Designing a nanobody against the Doc toxin

How does a binder cover greasy side chains without stranding the charged groups among them? That is the problem posed by this largely helical site on Doc (death on curing), a bacterial toxin, where leucines lie beside glutamates, aspartates and a lysine. Nonpolar groups benefit from burial, while charges that lose their water need new partners.

Target sequence: MKVIYTEQSLDSLEESLHFLIEEQELPLEKVLAIKTQLLDRADSLVTYSKTGQIEEYLEHLDKEHRRLIEGYFKIIYRIEGELIYITDFFDTRQNPEKMKG

Starting nanobody (VHH) sequence: EVQLVESGGGVVQPGRSLRLSCAASGFTFSIYSMHWVRQAPGKGLEWIGNIDYRGNTNYNPSLKSLVTISRDDSTNTLYLQMNSLRAEDTAIYYCARGLLLSGRYAGYIELLDYWGKGTLVTVSS

Computed backbone of the complex, before any changes:
């Protein structure tokens, strides 16, 4: 199994890190820790790919998107053969319609 | 453990070119924004430029015509090509990793979370 970060997921993570710095004014050390926790949790899917539950908000895409929960974030992914695609790092404090598959 | 190791520094004559390398380990290099920063003797830090995970570059406007940044994600290596070197380019050159993944806030050196030890470039006759 191999984890592939989509550009979409990296863009979402980037926007969330920006929000934590600019709007919530978290210390940079804390933002780094949150980033590290999210990336480590996503990387763990190489070993535990089916740990995440099916993400109901994305069932309309019909690709069996799954989610892991880490703090206030959902890590959204789908499995395709030996590949694990990370499609979103979604801050659950947002409108769930913004979640991406 | 995140590690960044710069190499390629040394003494060069004015007008010459030099290519610096930065070997990265301990993280997924391909998804991060990577940066070059330099410090001349007795001066503050000067941001040179970056290259992000999409391959887009941003440069300090004062250095834009003199430098080129590239990356090789297959070897986890960041490069800095410097041309037409002058005595004022004498500095310690640092490789650094961005806290943010893209080039957003390029030039904000407080958002560089890991730094190499630097490599000295001396431009001298």
């Amino acid at each position: 199994m191999k984890v592939i970060y989509t550009e979409q997921s990296l863009d979402s993570l980037e926007e969330s890190l920006h929000f934590l710095i600019e709007e919530q004014e978290l210390p940079l050390e804390k933002v780094l820790a949150i980033k590290t926790q999210l990336l480590d949790r996503a990387d763990s899917l190489v070993t535990y790919s089916k740990t995440g539950q099916i993400e109901e908000y994305l069932e309309h895409l019909d690709k069996e998107h799954r989610r892991l929960i880490e703090g206030y974030f959902k890590i959204i992914y789908r499995i395709e053969g030996e590949l694990i695609y990370i499609t979103d790092f979604f801050d659950t404090r947002q409108n769930p319609e913004k979640m991406k598959g | 453990e995140v590690q960044l190791v710069e190499s390629g520094g040394g003494v060069v004559q004015p007008g010459r070119s030099l290519r610096l390398s930065c070997a990265a380990s301990g993280f997924t290099f391909s998804i991060y924004s990577m940066h070059w920063v330099r410090q001349a003797p007795g001066k503050g830090l000067e941001w040179i430029g970056n290259i992000d995970y999409r391959g887009n570059t941003n440069y300090n406007p004062s250095l834009k015509s003199l430098v080129t940044i590239s990356r090789d994600d297959s070897t986890n290596t960041l490069y800095l090509q410097m041309n037409s070197l002058r005595a004022e380019d004498t500095a310690i050159y640092y490789c650094a990793r961005g806290l943010l993944l893209s080039g957003r806030y390029a030039g904000y050196i407080e958002l560089l979370d890991y730094w190499g030890k630097g490599t000295l470039v001396t431009v001298s006759s």

All structures and outcomes here are computed, so they are plausible estimates rather than measurements. Residues are numbered sequentially along each chain, not by an antibody scheme. Each step mutates the running best, initially the starting design, and is compared with it.

Step 1. With L111→I in the binder's CDR3 loop, is the nanobody predicted to become less sticky toward Doc?

Result: Yes, far less sticky in the prediction. L111 rests against target L28, whereas the variant cannot be placed reliably on Doc. Isoleucine branches closer to the backbone and may distort the loop, but there are no dependable new contacts to confirm this. The starting design stays.

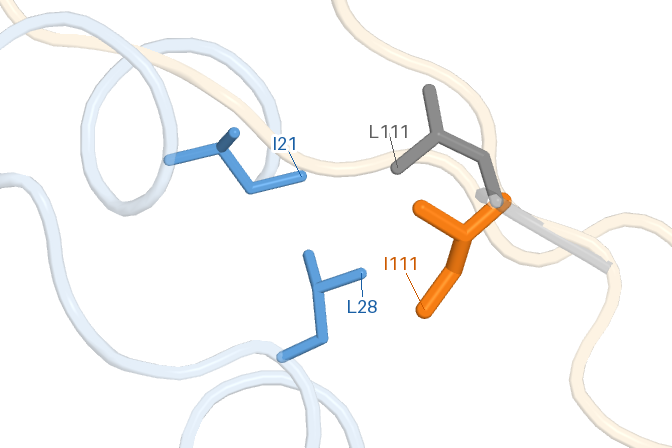
L111→I overlaid on the earlier pose near target I21 and L28, with the old side chain gray, the new one orange and target residues blue. Here and below, any dashes link polar atoms that lie close in one sampled model; the text goes by what most predictions agree on, which may be fewer bonds.

Step 2. Do R97→Y and Y105→F, both in CDR3, improve or worsen predicted binding?

Result: They greatly worsen predicted binding. Binder R97 sits near the like charge of target K35, while Y105 lies against target H18 and E22 and hydrogen-bonds to both. The variant has no trustworthy placement. Losing the hydroxyl at 105 may outweigh any relief of repulsion, but the effects cannot be separated. Both mutations are dropped.

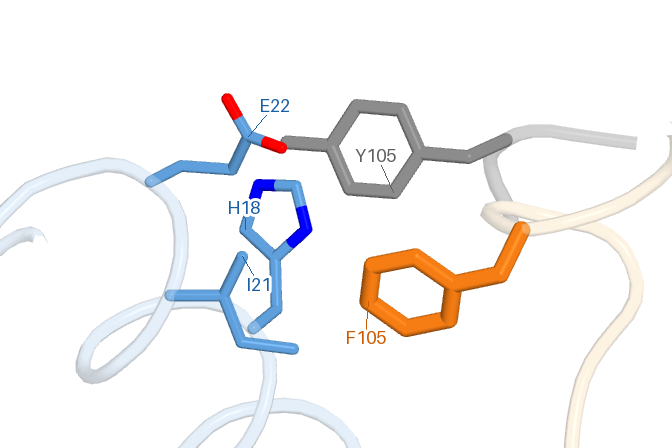
Y105→F with target H18, I21 and E22.

Step 3. Would L100→I with D113→S, in CDR3, likely compromise the binder's hold?

Result: Yes, the modelled hold suffers severely. Binder L100 touches target E14, L17 and I21, and D113 meets target L32 and forms a salt bridge with K35. Serine cannot supply that charge, and isoleucine changes the packing shape. Either could be why no convincing complex emerges, and neither is kept.

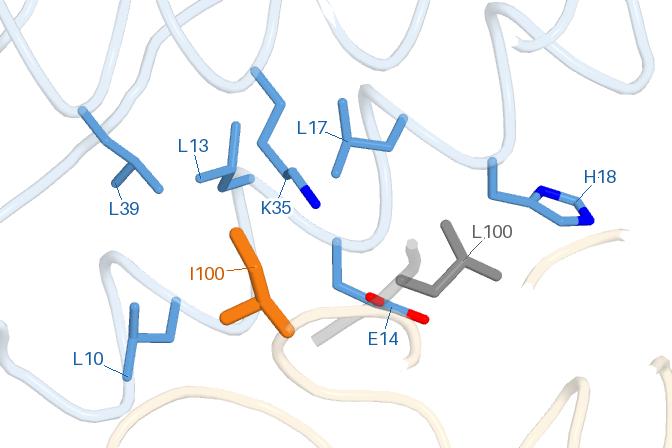
L100→I overlaid on the earlier pose, with target residues including E14 and L17.

Step 4. With L101→F in CDR3, is the binder expected to become less sticky?

Result: No, it is predicted to become stickier. Phenylalanine keeps leucine's contacts with target L10 and L13 and the backbone hydrogen bond to E14, and also reaches K35 and L39. Nearby, binder L99 trades target L28 for packing against K35, and binder S102 loses its packing against E14. The ring may fill this mostly nonpolar patch more fully. L101→F enters the running best.

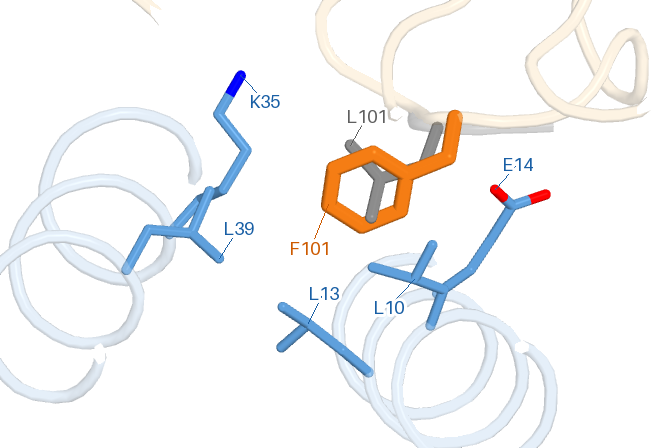
L101→F with target L10, L13, E14, K35 and L39.

Step 5. Does Y32→F in CDR1 improve or worsen modelled binding?

Result: It worsens modelled binding. In the running best, Y32 lies against target K35, but without the hydroxyl the ring contacts L39 instead. A wholly nonpolar side chain may be a poorer neighbor for the lysine. The mutation is discarded.

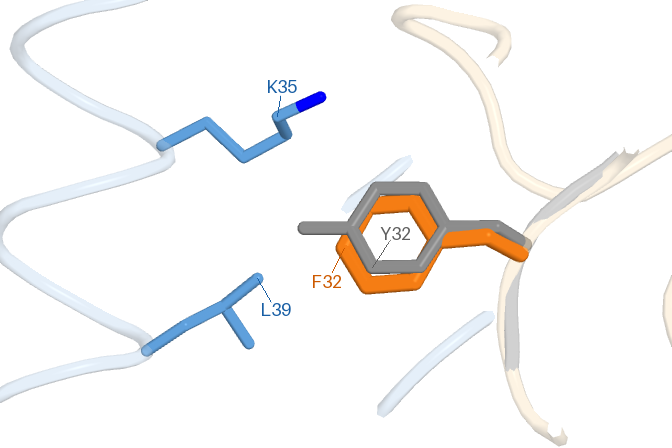
Y32→F with target K35 and L39.

Step 6. Would Y32→N in CDR1 with E110→G in CDR3 likely loosen the hold?

Result: Unlikely; the hold is predicted to tighten. N32 only grazes target K35, where tyrosine packed, and the backbone of binder G98 gains a hydrogen bond to that lysine. Position 110 hardly meets target L28 before or after. A smaller polar residue may make room around K35, or glycine may let the loop settle, but this step cannot assign credit. Both are carried forward.

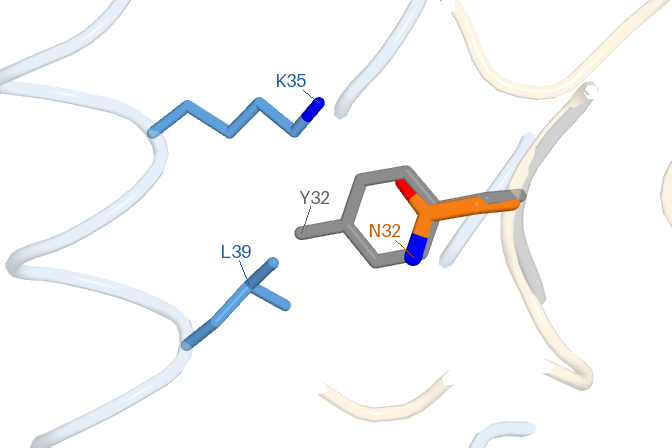
Y32→N with target K35 and L39.

Step 7. With Y53→I in CDR2, does predicted stickiness fall?

Result: Yes, the binder is computed to be less sticky. Y53 covers target E7 and L10 and hydrogen-bonds to D11, while isoleucine merely brushes L10. This mixed surface seems to suit a long ring with a polar tip, and Y53 stays.

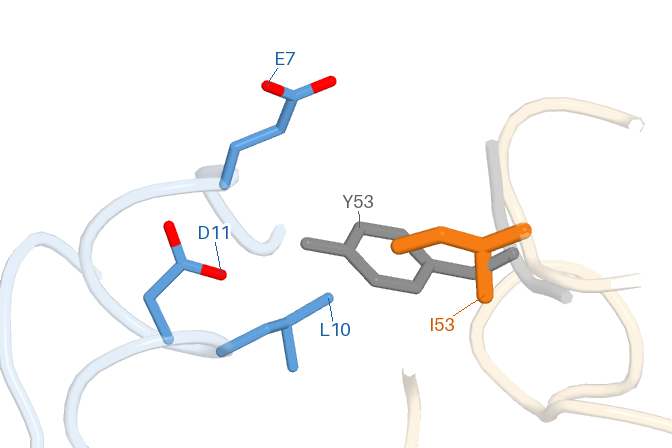
Y53→I with target E7, L10 and D11.

Step 8. Do L100→R and G110→F in CDR3 strengthen or weaken predicted binding?

Result: They sharply weaken it in the model. The binder sits differently on Doc, and where L100 touched target E14, arginine finds no lasting partner. G110 only skimmed target L28, but F110 lies against E14, L17, H18, I21, V31 and L32, with a backbone hydrogen bond to E14. One well-buried residue apparently does not make up for a rearranged interface. Neither mutation can be blamed alone, and both are dropped.

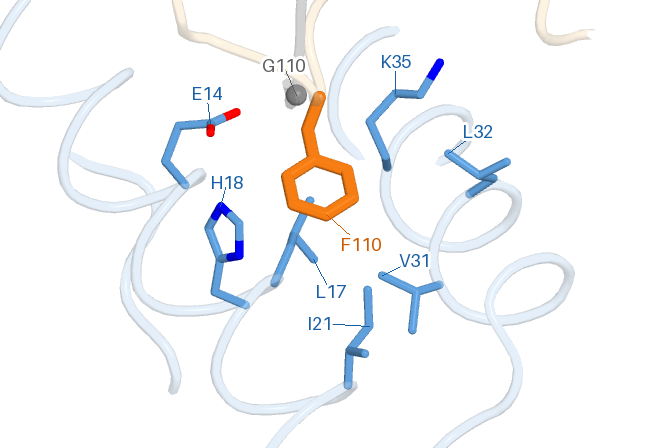
G110→F with the old binder overlaid on the new pose, near target E14, L17, H18, I21, V31 and L32.

Step 9. Would Y53→L in CDR2 with R104→N in CDR3 likely compromise the hold?

Result: Yes, a weaker hold is expected. Leucine gives up tyrosine's contact with target E7 and its hydrogen bond to D11, and scarcely reaches L10. Asparagine loses arginine's salt bridge to target E15 and its packing against H18, just grazing E14. Binder I31 also leaves target L39. Both replacements remove polar interactions, so either may contribute. The running best is unchanged.

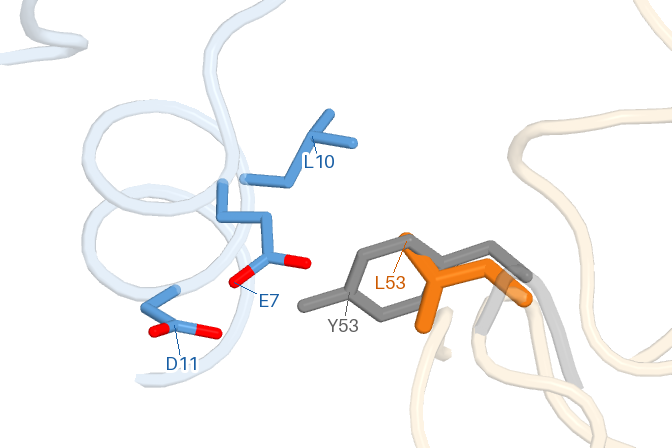
Y53→L with target E7, L10 and D11.

Step 10. With G103→S in CDR3, is the binder modelled as less sticky?

Result: No, it is modelled as stickier. Neither glycine nor serine makes a persistent contact with Doc, so contacts do not explain the gain. Serine might restrain the loop between binder S102 and R104. G103→S joins the running best.

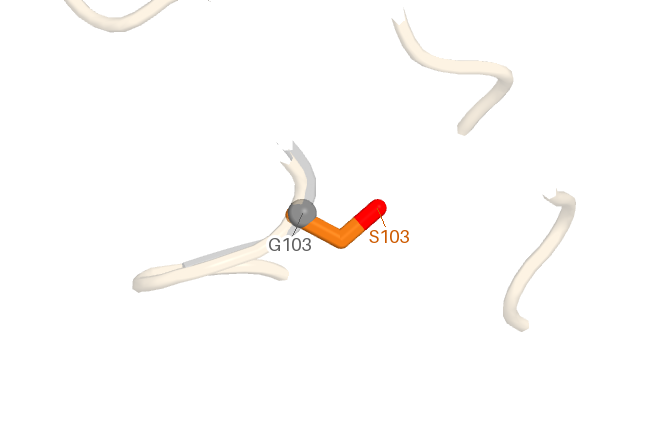
G103→S, with no target residue close enough to be drawn.

Step 11. Does I31→Y in CDR1 improve or worsen computed binding?

Result: Computed binding becomes much worse. I31 fits against target Y5, L10 and L39. Tyrosine keeps Y5 and L10 and adds a hydrogen bond to the Y5 backbone, but loses L39. Binder F101 also loses target L39 and binder L99 loses V31, although Y105 gains packing against target E22. The bulkier side chain probably disturbs the surrounding nonpolar fit, and I31 is retained.

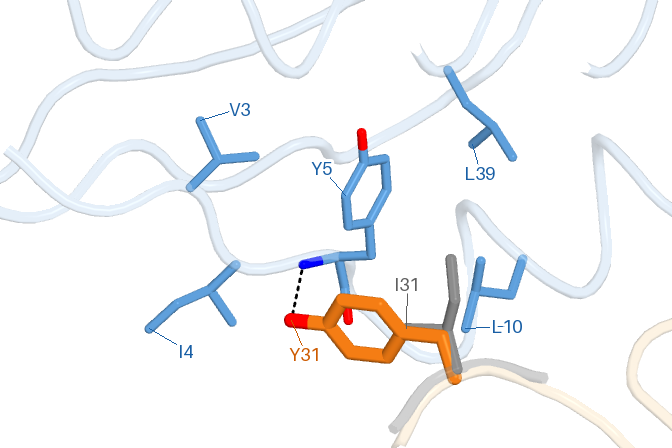
I31→Y with target residues including Y5, L10 and L39.

Step 12. Would R104→N alone, in CDR3, likely loosen the hold?

Result: Yes, the predicted loss is large. In the running best, R104 forms salt bridges with target E14 and E15, and both touches and hydrogen-bonds to H18. The short, neutral asparagine keeps none of this. Binder Y105 also loses its hydrogen bond to target E22, and new packing of Y53 against target E7 and Y105 against E14 does not compensate. This acidic patch appears to need arginine's charge and reach, and R104 stays.

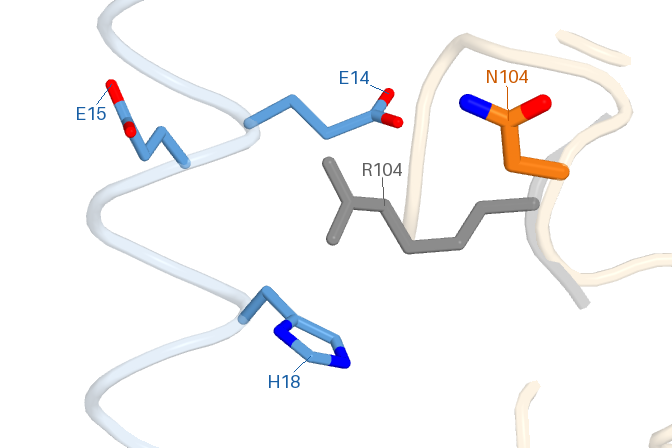
R104→N with target E14, E15 and H18.

Step 13. With the CDR3 reversion G110→E, is the binder predicted to become less sticky?

Result: Yes, predicted stickiness falls. Both residues only skim target L28, so the contacts offer no explanation, though glycine may allow a favorable backbone shape. The reversion shows that G110 helps in the current design, without settling what N32 contributes. Glycine remains.

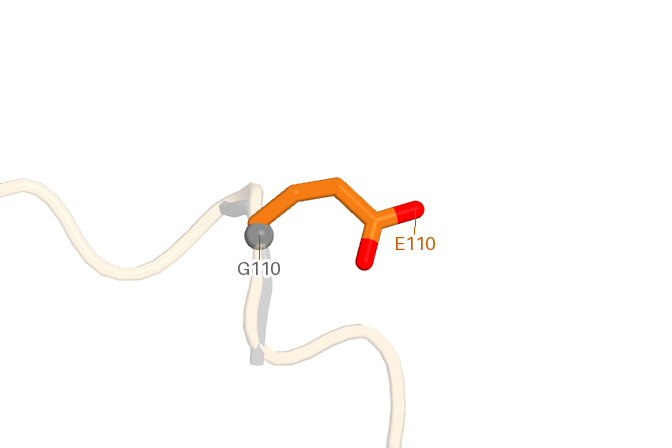
G110→E, with no target residue near enough to be shown.

Step 14. Does the CDR3 reversion F101→L improve or worsen predicted binding?

Result: Neither; the prediction looks about neutral. Leucine keeps target L10, L13 and the backbone bond to E14 but gives up K35 and L39, and binder D113 loses its salt bridge to K35. In exchange, binder N32 hydrogen-bonds to K35, while L99 and L100 reach target L28 and I21, respectively. These shifts may cancel, suggesting that the ring's advantage in step 4 depends on its surroundings. The running best keeps F101.

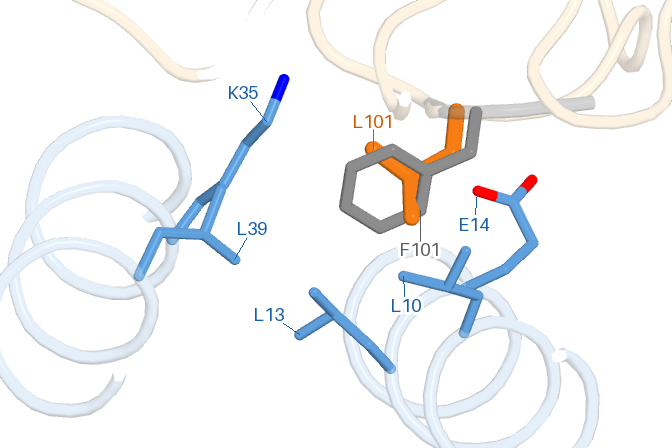
F101→L with target L10, L13, E14, K35 and L39.

Step 15. Would L99→W in CDR3 likely compromise the hold?

Result: Yes, the modelled hold weakens. L99 nestles against target V31, L32 and K35. Tryptophan keeps the backbone hydrogen bond to K35 and spreads onto L17, I21 and L28, but it stops packing against K35, and binder L111 loses target L28. The large ring may crowd out its neighbor. It is not adopted.

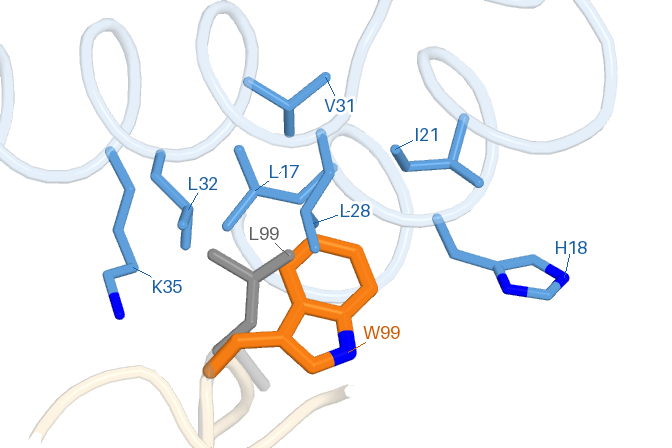
L99→W with target residues including L17, I21, L28, V31, L32 and K35.

Step 16. With R54→Y in CDR2 and F101→D in CDR3, does expected stickiness fall?

Result: Yes, it is predicted to fall steeply. Binder R54 forms salt bridges with target E7 and D11, and F101 lies among target L10, L13, K35 and L39. The variant has no reliable bound position. Removing a positive charge beside acids and pushing a carboxylate among leucines could each be costly, but their shares are unknown. Neither is kept.

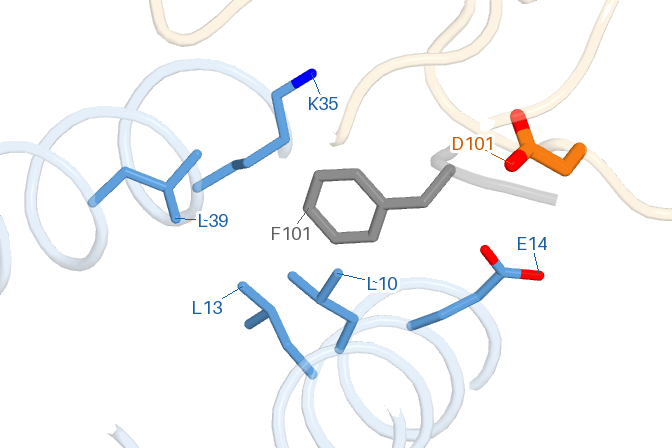
F101→D overlaid on the earlier pose, with target L10, L13, E14, K35 and L39.

Step 17. Does S102→A in CDR3 strengthen or weaken modelled binding?

Result: It greatly weakens modelled binding. S102 hydrogen-bonds to target E14 through both backbone and hydroxyl, and alanine keeps only the backbone bond. Binder R104 also loses its salt bridges to target E14 and E15 and its packing against H18. The hydroxyl plausibly organizes this polar network, and S102 stays.

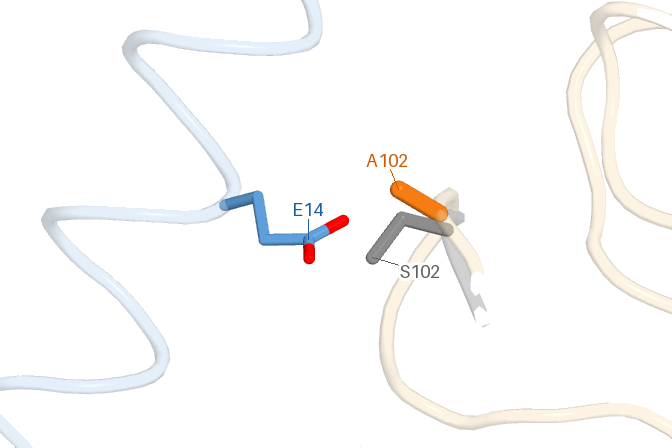
S102→A with target E14.

Step 18. Would S103→G with R104→K, in CDR3, likely loosen the hold?

Result: Yes, a looser hold is predicted. Position 103 has no lasting target contact either way. Lysine keeps the charge but only brushes target E14, losing arginine's salt bridges and its interactions with H18. Binder Y105 loses its hydrogen bond to target E22, while Y53 and L99 gain packing against target E7 and I21, respectively. Arginine's flat guanidinium group may matter beyond its charge, but the step also undoes the helpful G103→S. Both mutations are dropped.

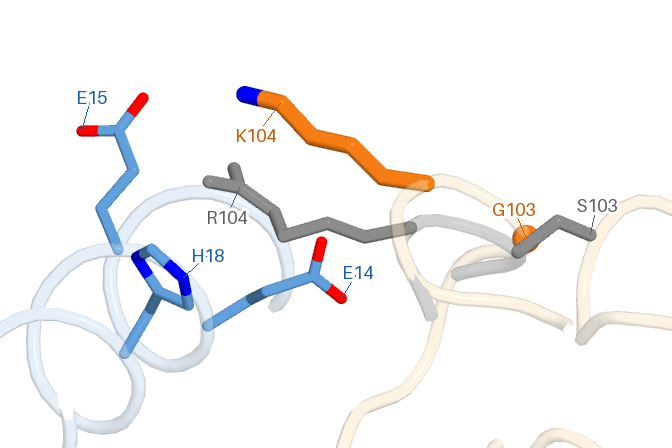
R104→K and S103→G with target E14, E15 and H18.

Step 19. With L99→R in CDR3, is the binder predicted to become less sticky?

Result: Yes, far less sticky in the model. L99 lies against target V31, L32 and K35, whereas the variant cannot be positioned with confidence. A positive charge probably fits poorly among nonpolar groups and beside a lysine. L99 is retained.

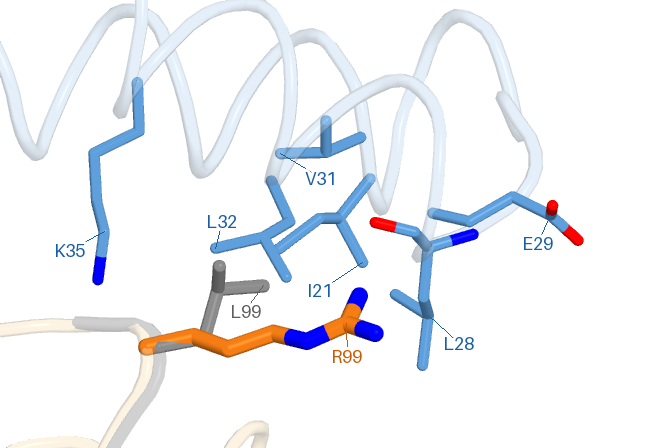
L99→R overlaid on the earlier pose, with target residues including V31, L32 and K35.

The overall best is the design from step 10, carrying Y32→N, L101→F, G103→S and E110→G. It is predicted to bind far better than the start, and its interface is modelled with confidence.

Final sequence: EVQLVESGGGVVQPGRSLRLSCAASGFTFSINSMHWVRQAPGKGLEWIGNIDYRGNTNYNPSLKSLVTISRDDSTNTLYLQMNSLRAEDTAIYYCARGLLFSSRYAGYIGLLDYWGKGTLVTVSS

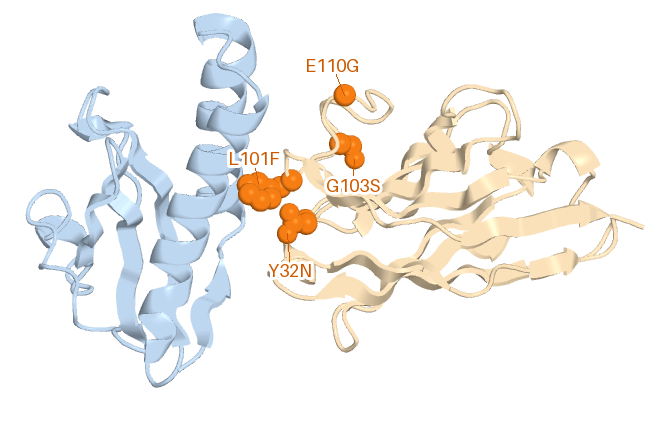
The whole final complex, with the target pale blue, the binder pale orange and side chains that differ from the start as orange spheres.

Against Doc's nonpolar surface, the predictions favor hydrophobic side chains of matching size and shape. Binder I31 covers target Y5, L10 and L39, binder L99 covers V31 and L32, binder L100 meets L17, and binder L111 meets L28. At binder position 101, phenylalanine and leucine serve about equally in the final design.

For the charged and polar groups, they favor specific partners: binder Y53 and R54 at target E7 and D11, binder S102 and R104 around E14, E15 and H18, and binder Y105 at H18 and E22. Target K35 is met by binder D113 and the L99 backbone, and a polar residue seems preferable at nearby binder position 32. Serine at 103 and glycine at 110 are also favored, perhaps because they shape CDR3.

The predictions argue against bulky rings at 31 or 99, isoleucine at 111, charges within the nonpolar patches, and stripping the polar ends from 53, 102 or 104. Added contacts at one position are no advantage in themselves if neighboring residues lose theirs.